# Fitting an antibody to the methionine loop of an ester cyclase

A loop methionine lies at the heart of this site on an ester cyclase from Bacteroidota. It offers an antibody Fv both a hydrophobic side chain to cover and a backbone to hydrogen-bond with.

Target sequence: MIAIDSKKFVQEYFDAISGKPKTPALLGEYISDAELIEHIMVFENAFPNYDLLADDFICEDNKVVVRARAKGKHQGDLMGIAPTGMPIDLPFVIIYEISNEKISKGWLFYDSKVLMDQLGLGSSN

Starting Fv: VH: EVQLVQSGAEVKKPGESLKISCKGSGYSIYLSGVGWVRQMPGKGLEWMGMINAMLDWTYYSEKFKVQVTISADKSISTAYLQWSSLKASDTAMYYCARYGSTPEYYGDYWGQGTLVTVSS VL: DIVMTQTPLSLSVTPGQPASISCRSSQSLLDENGKNYLHWYLQKPGQSPQLLIYEASNRFSGVPDRFSGSGSGTDFTLKISRVEAEDVGVYYCMQSDKLPYTFGQGTKVEIK

Predicted starting complex, target first:
């Protein structure tokens, strides 16, 4: 029996959704963490079809750490912020825990100031 | 059921501090923005600012920028509006409103309002 | 800041008659996708504001079809085809196109 190759699974997940419309149904094929799905849908609304580009993988047991970038254009509402039309290229790190052949938990780390600066809005005024 | 529930009316004196709250129930403010709106007695609505708790980001209308502090505690789904030193001119009704992304409504839910009275 | 100007500021209407409220912005609220970031609210006496029309012309859920919004760019109109007693209150437009967001002055609607 094949233990799941966690790195290969996460690479397949990125390939499935990067640059494409993200839906709860598609995300649910890879993710069982409902909070992570909700977070992704907020970002998909704001940055339709955004790219996910993996730069580095660090794997141990059932955890995969990805150093990555999210690339898109602000063309939808972002939690009360009307679209600015600005491009983003946002570095982030996410830790995935894989269990039952799905991403069962994700811990996302990024600098929201970098995001807001790229949108032309700057830090809190 | 989604609601925004604000803290109760306040009667204060000039120079006192105050922190009023807006709690989201039936949803978490983490995935939405919260706007604050002032209505002075007999006057119209004035947009004060907003907070986006996920982004740890606030924006203030210039009129209010140094007058108030907007903050949030996502662990209890609550936004706050705060004064360090109240003035009589701060007497007003204060509303919070939800700004959502999916769907993208600006004020689909409003709090019931918090009346703040500041008098000598 | 975008200045929102409502006219008239006060309106007295015979029950069953139409009403029309104008809102003009100091700059266009139309985005590159054809959306107008202009919204209409009603504040009934003693109540919080409630959303009526979003993005210039879309009725919010539960809003009667006698309310309609129109316009684009800088000129917007809210119409009530037949005013009812429950429609009394102050109507506001608000733009959410550019921060800081801004309201119009309000239009008080009364029954005469």
């Amino acid at each position: 029996m094949i233990a799941i190759d966690s790195k290969k699974f996460v690479q397949e997940y990125f390939d499935a959704i990067s640059g494409k419309p993200k839906t709860p149904a598609l995300l649910g094929e890879y993710i069982s963490d409902a909070e992570l799905i909700e977070h992704i849908m907020v970002f998909e609304n704001a940055f339709p079809n955004y790219d996910l580009l993996a730069d580095d993988f660090i794997c141990e047991d059932n955890k995969v750490v990805v150093r990555a970038r999210a690339k898109g254009k602000h063309q939808g509402d972002l939690m009360g912020i009307a679209p600015t039309g600005m491009p983003i290229d946002l570095p982030f790190v996410i830790i995935y825990e894989i269990s039952n052949e799905k991403i069962s938990k994700g811990w996302l780390f990024y600098d929201s100031k970098v995001l807001m600066d790229q949108l032309g809005l700057g830090s809190s005024n | 059921e989604v609601q925004l529930v604000q803290s109760g009316a306040e009667v204060k004196k000039p120079g006192e501090s105050l922190k009023i709250s807006c709690k989201g129930s039936g949803y978490s403010i983490y995935l939405s923005g919260v706007g604050w709106v002032r209505q002075m007695p007999g006057k119209g609505l004035e947009w004060m600012g907003m907070i986006n708790a996920m982004l740890d980001w606030t924006y203030y209308s210039e009129k209010f920028k140094v007058q108030v502090t907007i903050s949030a505690d996502k662990s209890i789904s609550t936004a706050y509006l705060q004064w360090s030193s109240l003035k009589a001119s701060d007497t007003a009704m204060y509303y919070c409103a939800r700004y959502g992304s999916t769907p993208e409504y600006y004020g689909d839910y409003w709090g019931q309002g918090t009346l703040v009275t500041v008098s000598s | 800041d975008i200045v929102m100007t409502q006219t008239p500021l006060s309106l007295s209407v015979t029950p069953g008659q139409p009403a029309s409220i104008s809102c003009r912005s100091s700059q266009s609220l139309l985005d590159e996708n054809g959306k107008n970031y202009l919204h209409w609210y009603l504040q009934k006496p003693g109540q919080s504001p409630q959303l009526l029309i979003y993005e210039a012309s879309n009725r919010f859920s539960g809003v009667p079809d006698r309310f309609s919004g129109s316009g684009s760019g800088t000129d917007f109109t809210l119409k009530i085809s037949r005013v009812e007693a429950e429609d009394v209150g102050v109507y506001y437009c608000m733009q959410s196109d550019k921060l800081p967001y801004t309201f119009g002055q309000g239009t008080k609607v009364e029954i005469k």

All structures and binding outcomes here come from computation, not from measurement. Antibody residues are marked VH or VL and numbered sequentially along each chain; unmarked residues belong to the target.

At the start, CDR-H2 gathers around the methionine, M79, while CDR-H3 meets D77 and the light chain touches G80 and P83. CDR-H1 rests against a helix carrying E38 and V42. Each mutant is compared with its parent, the best design so far.

## Around M79 and P83

What happens when VH L55->Y is paired with VH S101->R?

Result: By the model, this mutant is far less likely to bind, and the parent stays. In CDR-H2, VH Y55 still meets L78 and M79 and reaches Y110, but loses the leucine's packing and backbone hydrogen bond with S112. In CDR-H3, the serine's hydrogen bonds to N45, D77 and M79 give way to a bond from the arginine's backbone to D77. Contacts with F43 and G80 also disappear. The larger side chains may disturb a close fit, though neither can be blamed alone.

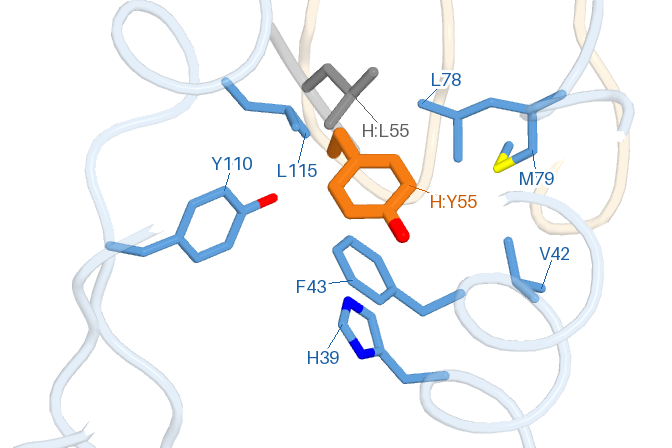
VH L55->Y near L78, M79 and Y110, with the old side chain gray, the new one orange and target residues blue. Each close-up shows one of several predicted models, with close polar atoms joined by dashes; the text goes by what most predictions agree on, which may be fewer bonds.

How does the Fv respond to VH S32->R with VL Y37->P?

Result: Predicted binding is about as likely as before, so the parent is kept. Serine and arginine alike only graze M79 from CDR-H1. In CDR-L1, proline gives up the tyrosine's packing against P83, which suggests that this contact is dispensable here.

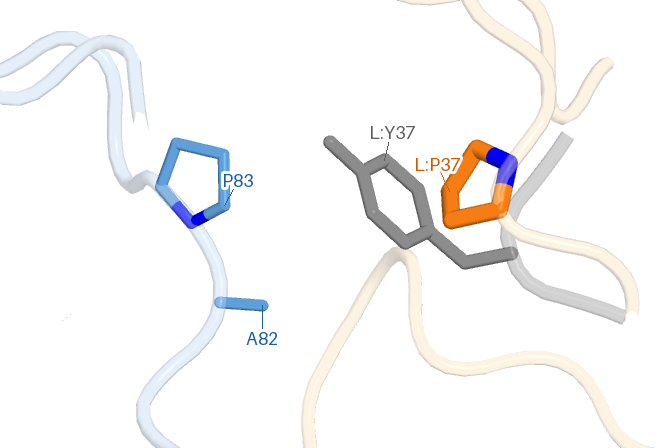
VL Y37->P beside target A82 and P83.

What does VL D31->Y do on its own?

Result: The mutant is more likely to bind, by the model, and becomes the parent. The CDR-L1 aspartate hardly reaches P83. Tyrosine lies against P83 and Q75 and hydrogen-bonds to Q75 and the G85 backbone. The gain belongs to this mutation, probably because the ring covers the proline while the hydroxyl can reach polar partners.

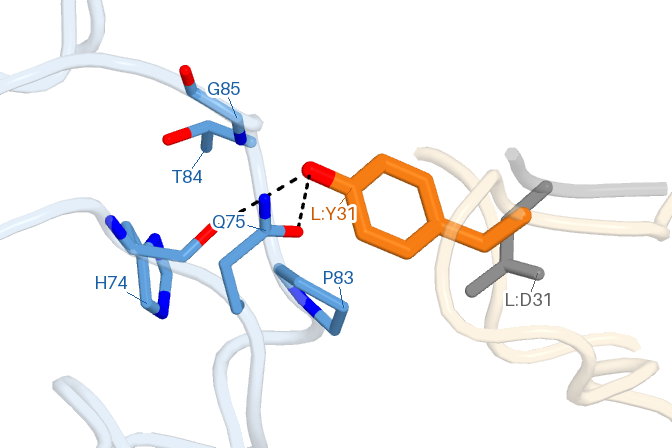
VL D31->Y among target Q75, P83 and G85.

## D77 and the neighbouring helix

What follows from VH S32->L together with VH E104->D?

Result: The model rates binding less likely, and neither mutation is kept. VH L32 makes only glancing contact with M79, as serine does. In CDR-H3, the shorter aspartate trades a hydrogen bond to the D77 backbone for one to N45, while its negative charge remains near that of D77. VH M54 also loses touch with H39. Glutamate's extra reach may matter, but the leucine could share responsibility.

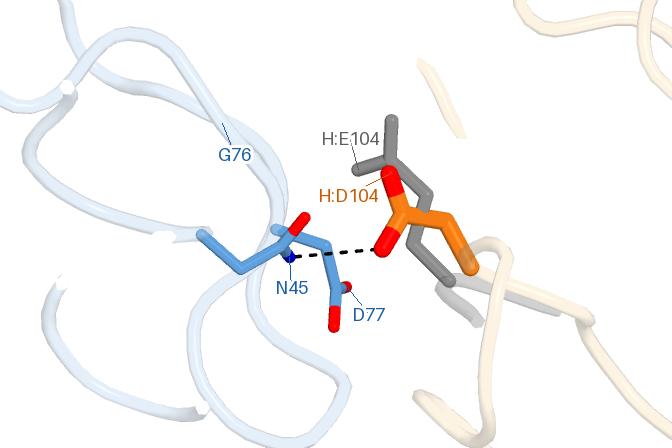
VH E104->D near target N45 and D77.

How do VH L31->F and VL D97->L fare together?

Result: Binding becomes more likely in the model, and both mutations carry forward. In CDR-H1, the parent's leucine rests on E38, whereas phenylalanine spreads along the helix over E35, E38, H39 and V42. VL position 97, in CDR-L3, only brushes A82 before and after. Among other shifts, VH M54 gains V42 and VL Y37 hydrogen-bonds to D77, while VH E104 loses its bond there. The ring's broad contact is the likelier cause, although it is not tested alone.

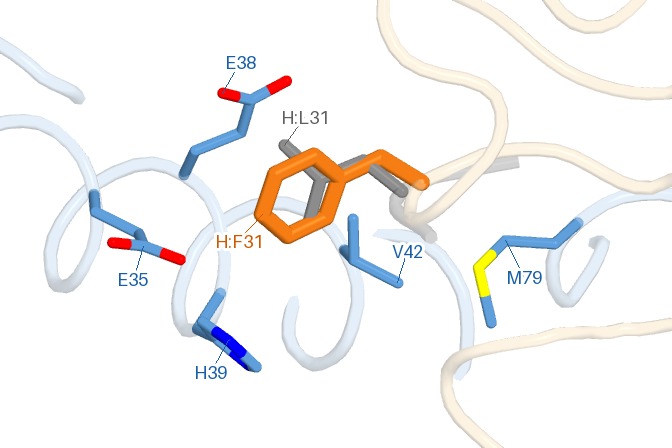
VH L31->F against target E35, E38, H39 and V42.

What is the effect of VH T102->N?

Result: By the model, the chance of binding is essentially unchanged, and the parent stands. Neither small polar residue holds a lasting target contact from this CDR-H3 position, so there seems little to gain or lose.

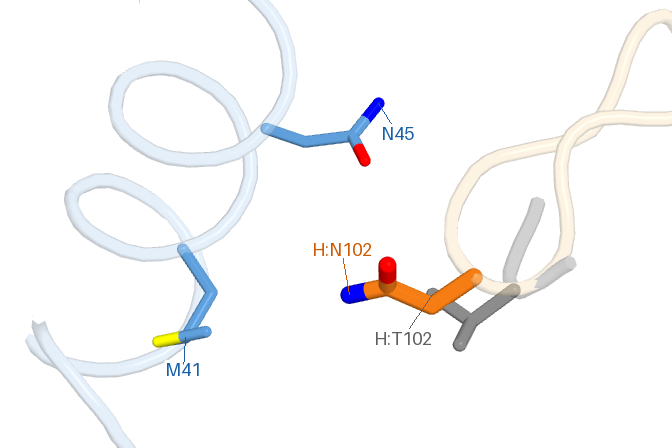
VH T102->N with target M41 and N45.

## The surface around I81 and M116

Where do VH Y30->F and VL L99->F lead?

Result: This mutant is about as likely to bind as its parent, by the model, and is set aside. Removing the hydroxyl in CDR-H1 leaves a marginal contact with M79 as it is. In CDR-L3, leucine skims L121 while phenylalanine settles against I81. The contacts do not explain why this added packing brings no benefit.

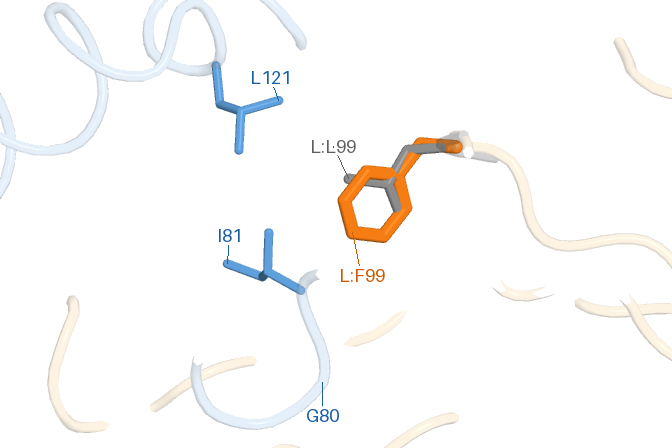
VL L99->F near target G80, I81 and L121.

What comes of combining VH L55->Q and VL E32->R?

Result: The pair makes binding less likely in the model, so the parent remains. VH Q55 keeps the backbone hydrogen bond to S112 and adds a bond to Y110, but abandons the leucine's packing against L78 and M79. In CDR-L1, arginine loses the glutamate's hydrogen bond to Q75. Either loss could matter. Together with the tyrosine mutant, this suggests that the hydrophobic patch suits leucine at VH 55, though each replacement comes with a second mutation.

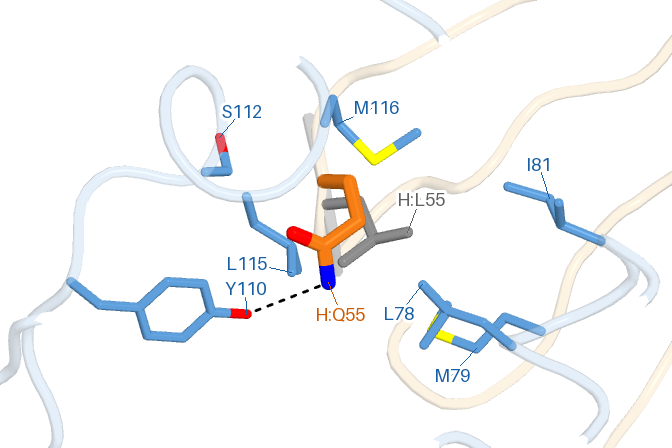
VH L55->Q among target L78, M79, Y110, S112 and M116.

## Between the helix and M79

How does the design fare with VH F31->D and VH G33->L?

Result: It is less likely to bind, by the model, and both CDR-H1 mutations are dropped. Aspartate forfeits the ring's packing along the helix, and acidic E35 and E38 may repel it. VH L33 reaches G80, but VH M50 loses that same contact and VH N52 loses its hydrogen bond to M79, perhaps through crowding. A new salt bridge from VL K35 to D77 comes with acidic VL E55 also lying near D77.

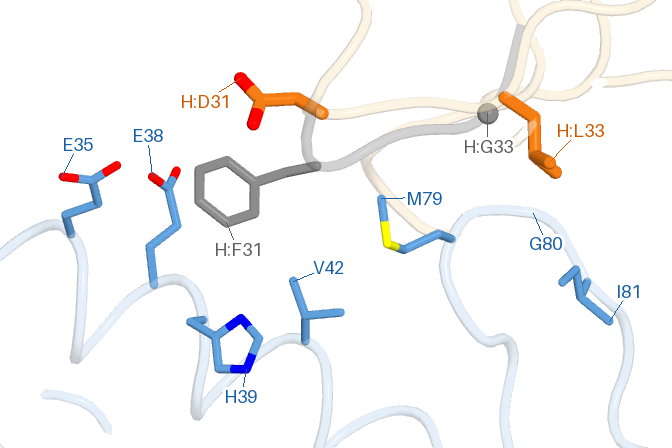
VH F31->D and VH G33->L with target E35, E38, M79 and G80.

What about VH F31->W alongside VL Y31->H?

Result: The model finds this mutant less likely to bind, leaving the parent in place. Tryptophan retains E38 and H39 but misses E35 and V42, so a larger ring does not cover more of the helix. VL H31 stays on P83 and hydrogen-bonds to its backbone, but lacks the tyrosine's bonds to Q75 and G85. Both rings may fit less well, despite a new salt bridge between VL E32 and K73.

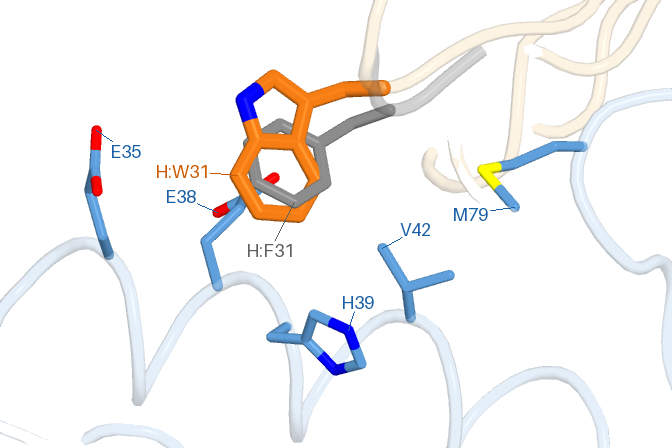
VH F31->W beside target E35, E38, H39 and V42.

What happens with VH M54->V plus VH Y99->Q?

Result: Binding is predicted to be less likely, and the parent is retained. The long, flexible methionine in CDR-H2 spans from M79 to H39, V42 and F43, while short, branched valine reaches only M79. VH position 99, in CDR-H3, remains at the fringe of M79 and G80. Lost helix packing is the more plausible cause, though VH Y106 also loses a hydrogen bond to A82.

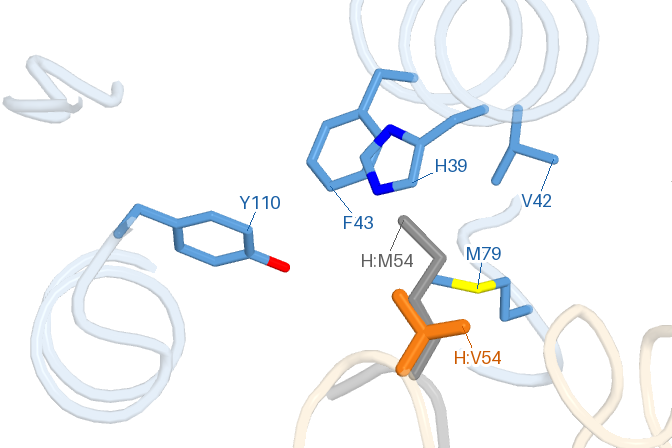
VH M54->V near target H39, V42, F43 and M79.

## Along the loop from M79 to I81

How does VH N52->L with VH S101->T compare?

Result: By the model, this mutant is more likely to bind, and it takes over as parent. In CDR-H2, leucine gives up the asparagine's hydrogen bond to the M79 backbone but packs against both M79 and I81. That backbone now pairs with the backbone of VH G33, and VH L55 shifts from M116 to Y110 and L115. Neither serine nor threonine at VH 101 holds a stable contact in this background. Covering hydrophobic side chains while the backbone keeps a partner may explain the gain, but the mutations are not tested separately.

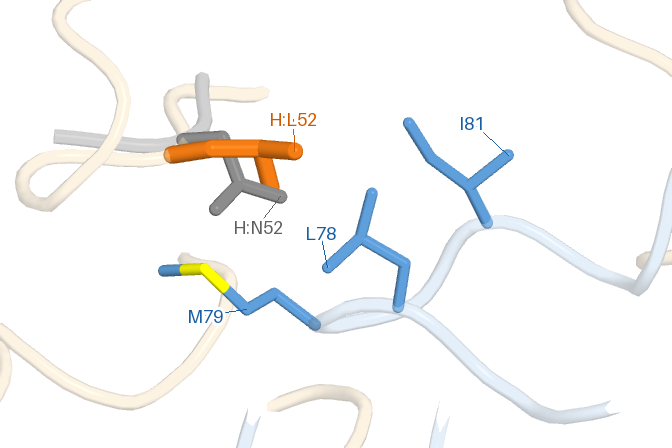
VH N52->L against target L78, M79 and I81.

What do VH S32->H and VL Y101->H do together?

Result: The modelled likelihood of binding hardly moves, and neither is adopted. VH H32, like every residue tried there, scarcely meets M79. In CDR-L3, the shorter histidine loses the tyrosine's hydrogen bond to the G80 backbone. New contacts from VH Y99 to G80 and from VH W57 to G122 may compensate.

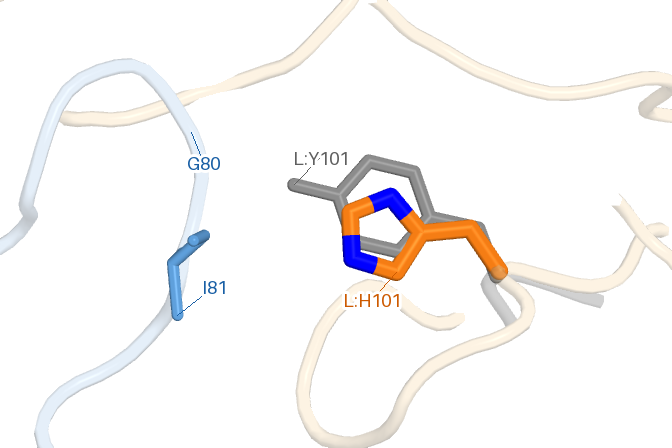
VL Y101->H beside target G80 and I81.

How does VH M50->V fare alone?

Result: The model judges it about equally likely to bind, so the parent stays. This CDR-H2 methionine only grazes G80 in the parent, and valine has no persistent target contact. Apparently little rests on this side chain.

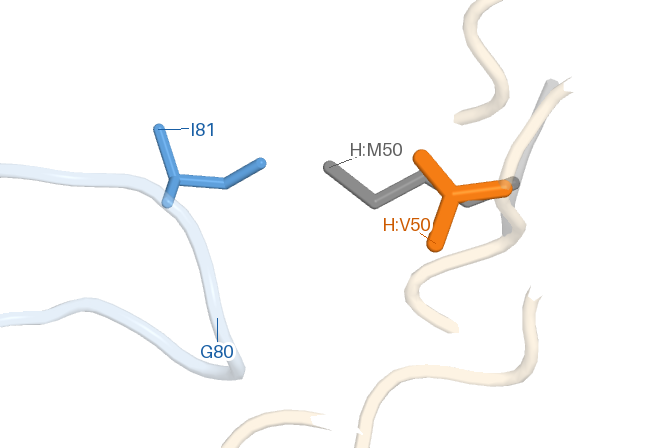
VH M50->V near target G80 and I81.

## The whole interface

The best design combines VH L31->F, VH N52->L and VH S101->T with VL D31->Y and VL D97->L. By the model, it is far more likely to bind than the starting Fv, and its interface is predicted with confidence.

Final Fv: VH: EVQLVQSGAEVKKPGESLKISCKGSGYSIYFSGVGWVRQMPGKGLEWMGMILAMLDWTYYSEKFKVQVTISADKSISTAYLQWSSLKASDTAMYYCARYGTTPEYYGDYWGQGTLVTVSS VL: DIVMTQTPLSLSVTPGQPASISCRSSQSLLYENGKNYLHWYLQKPGQSPQLLIYEASNRFSGVPDRFSGSGSGTDFTLKISRVEAEDVGVYYCMQSLKLPYTFGQGTKVEIK

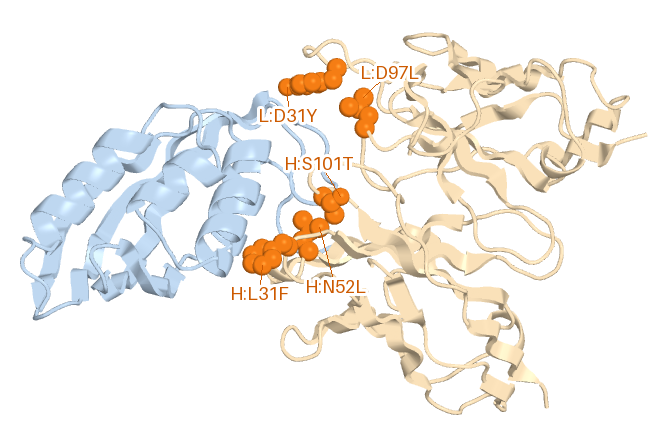
The final complex, with the target pale blue, the Fv pale orange and side chains that differ from the start as orange spheres.

The predictions favor a hydrophobic centre: leucines at VH 52 and VH 55 around M79, a long methionine at VH 54 bridging loop and helix, and VH W57 over I81, M116 and L121. On the flanks they favor phenylalanine at VH 31 along the helix and tyrosine at VL 31, which covers P83 and hydrogen-bonds to Q75 and G85. That tyrosine is the only gain traced to a single mutation. The loop also keeps polar partners, with VH G33 bonding to the M79 backbone and VH Y106 to D77.

With the caution that the evidence comes from paired mutations, the predictions disfavor aspartate or tryptophan at VH 31, tyrosine or glutamine at VH 55, and histidine at VL 31. They also argue against shortening VH M54 or VH E104, and against bulky side chains at VH 33 or VH 101, where the preferred designs keep small residues.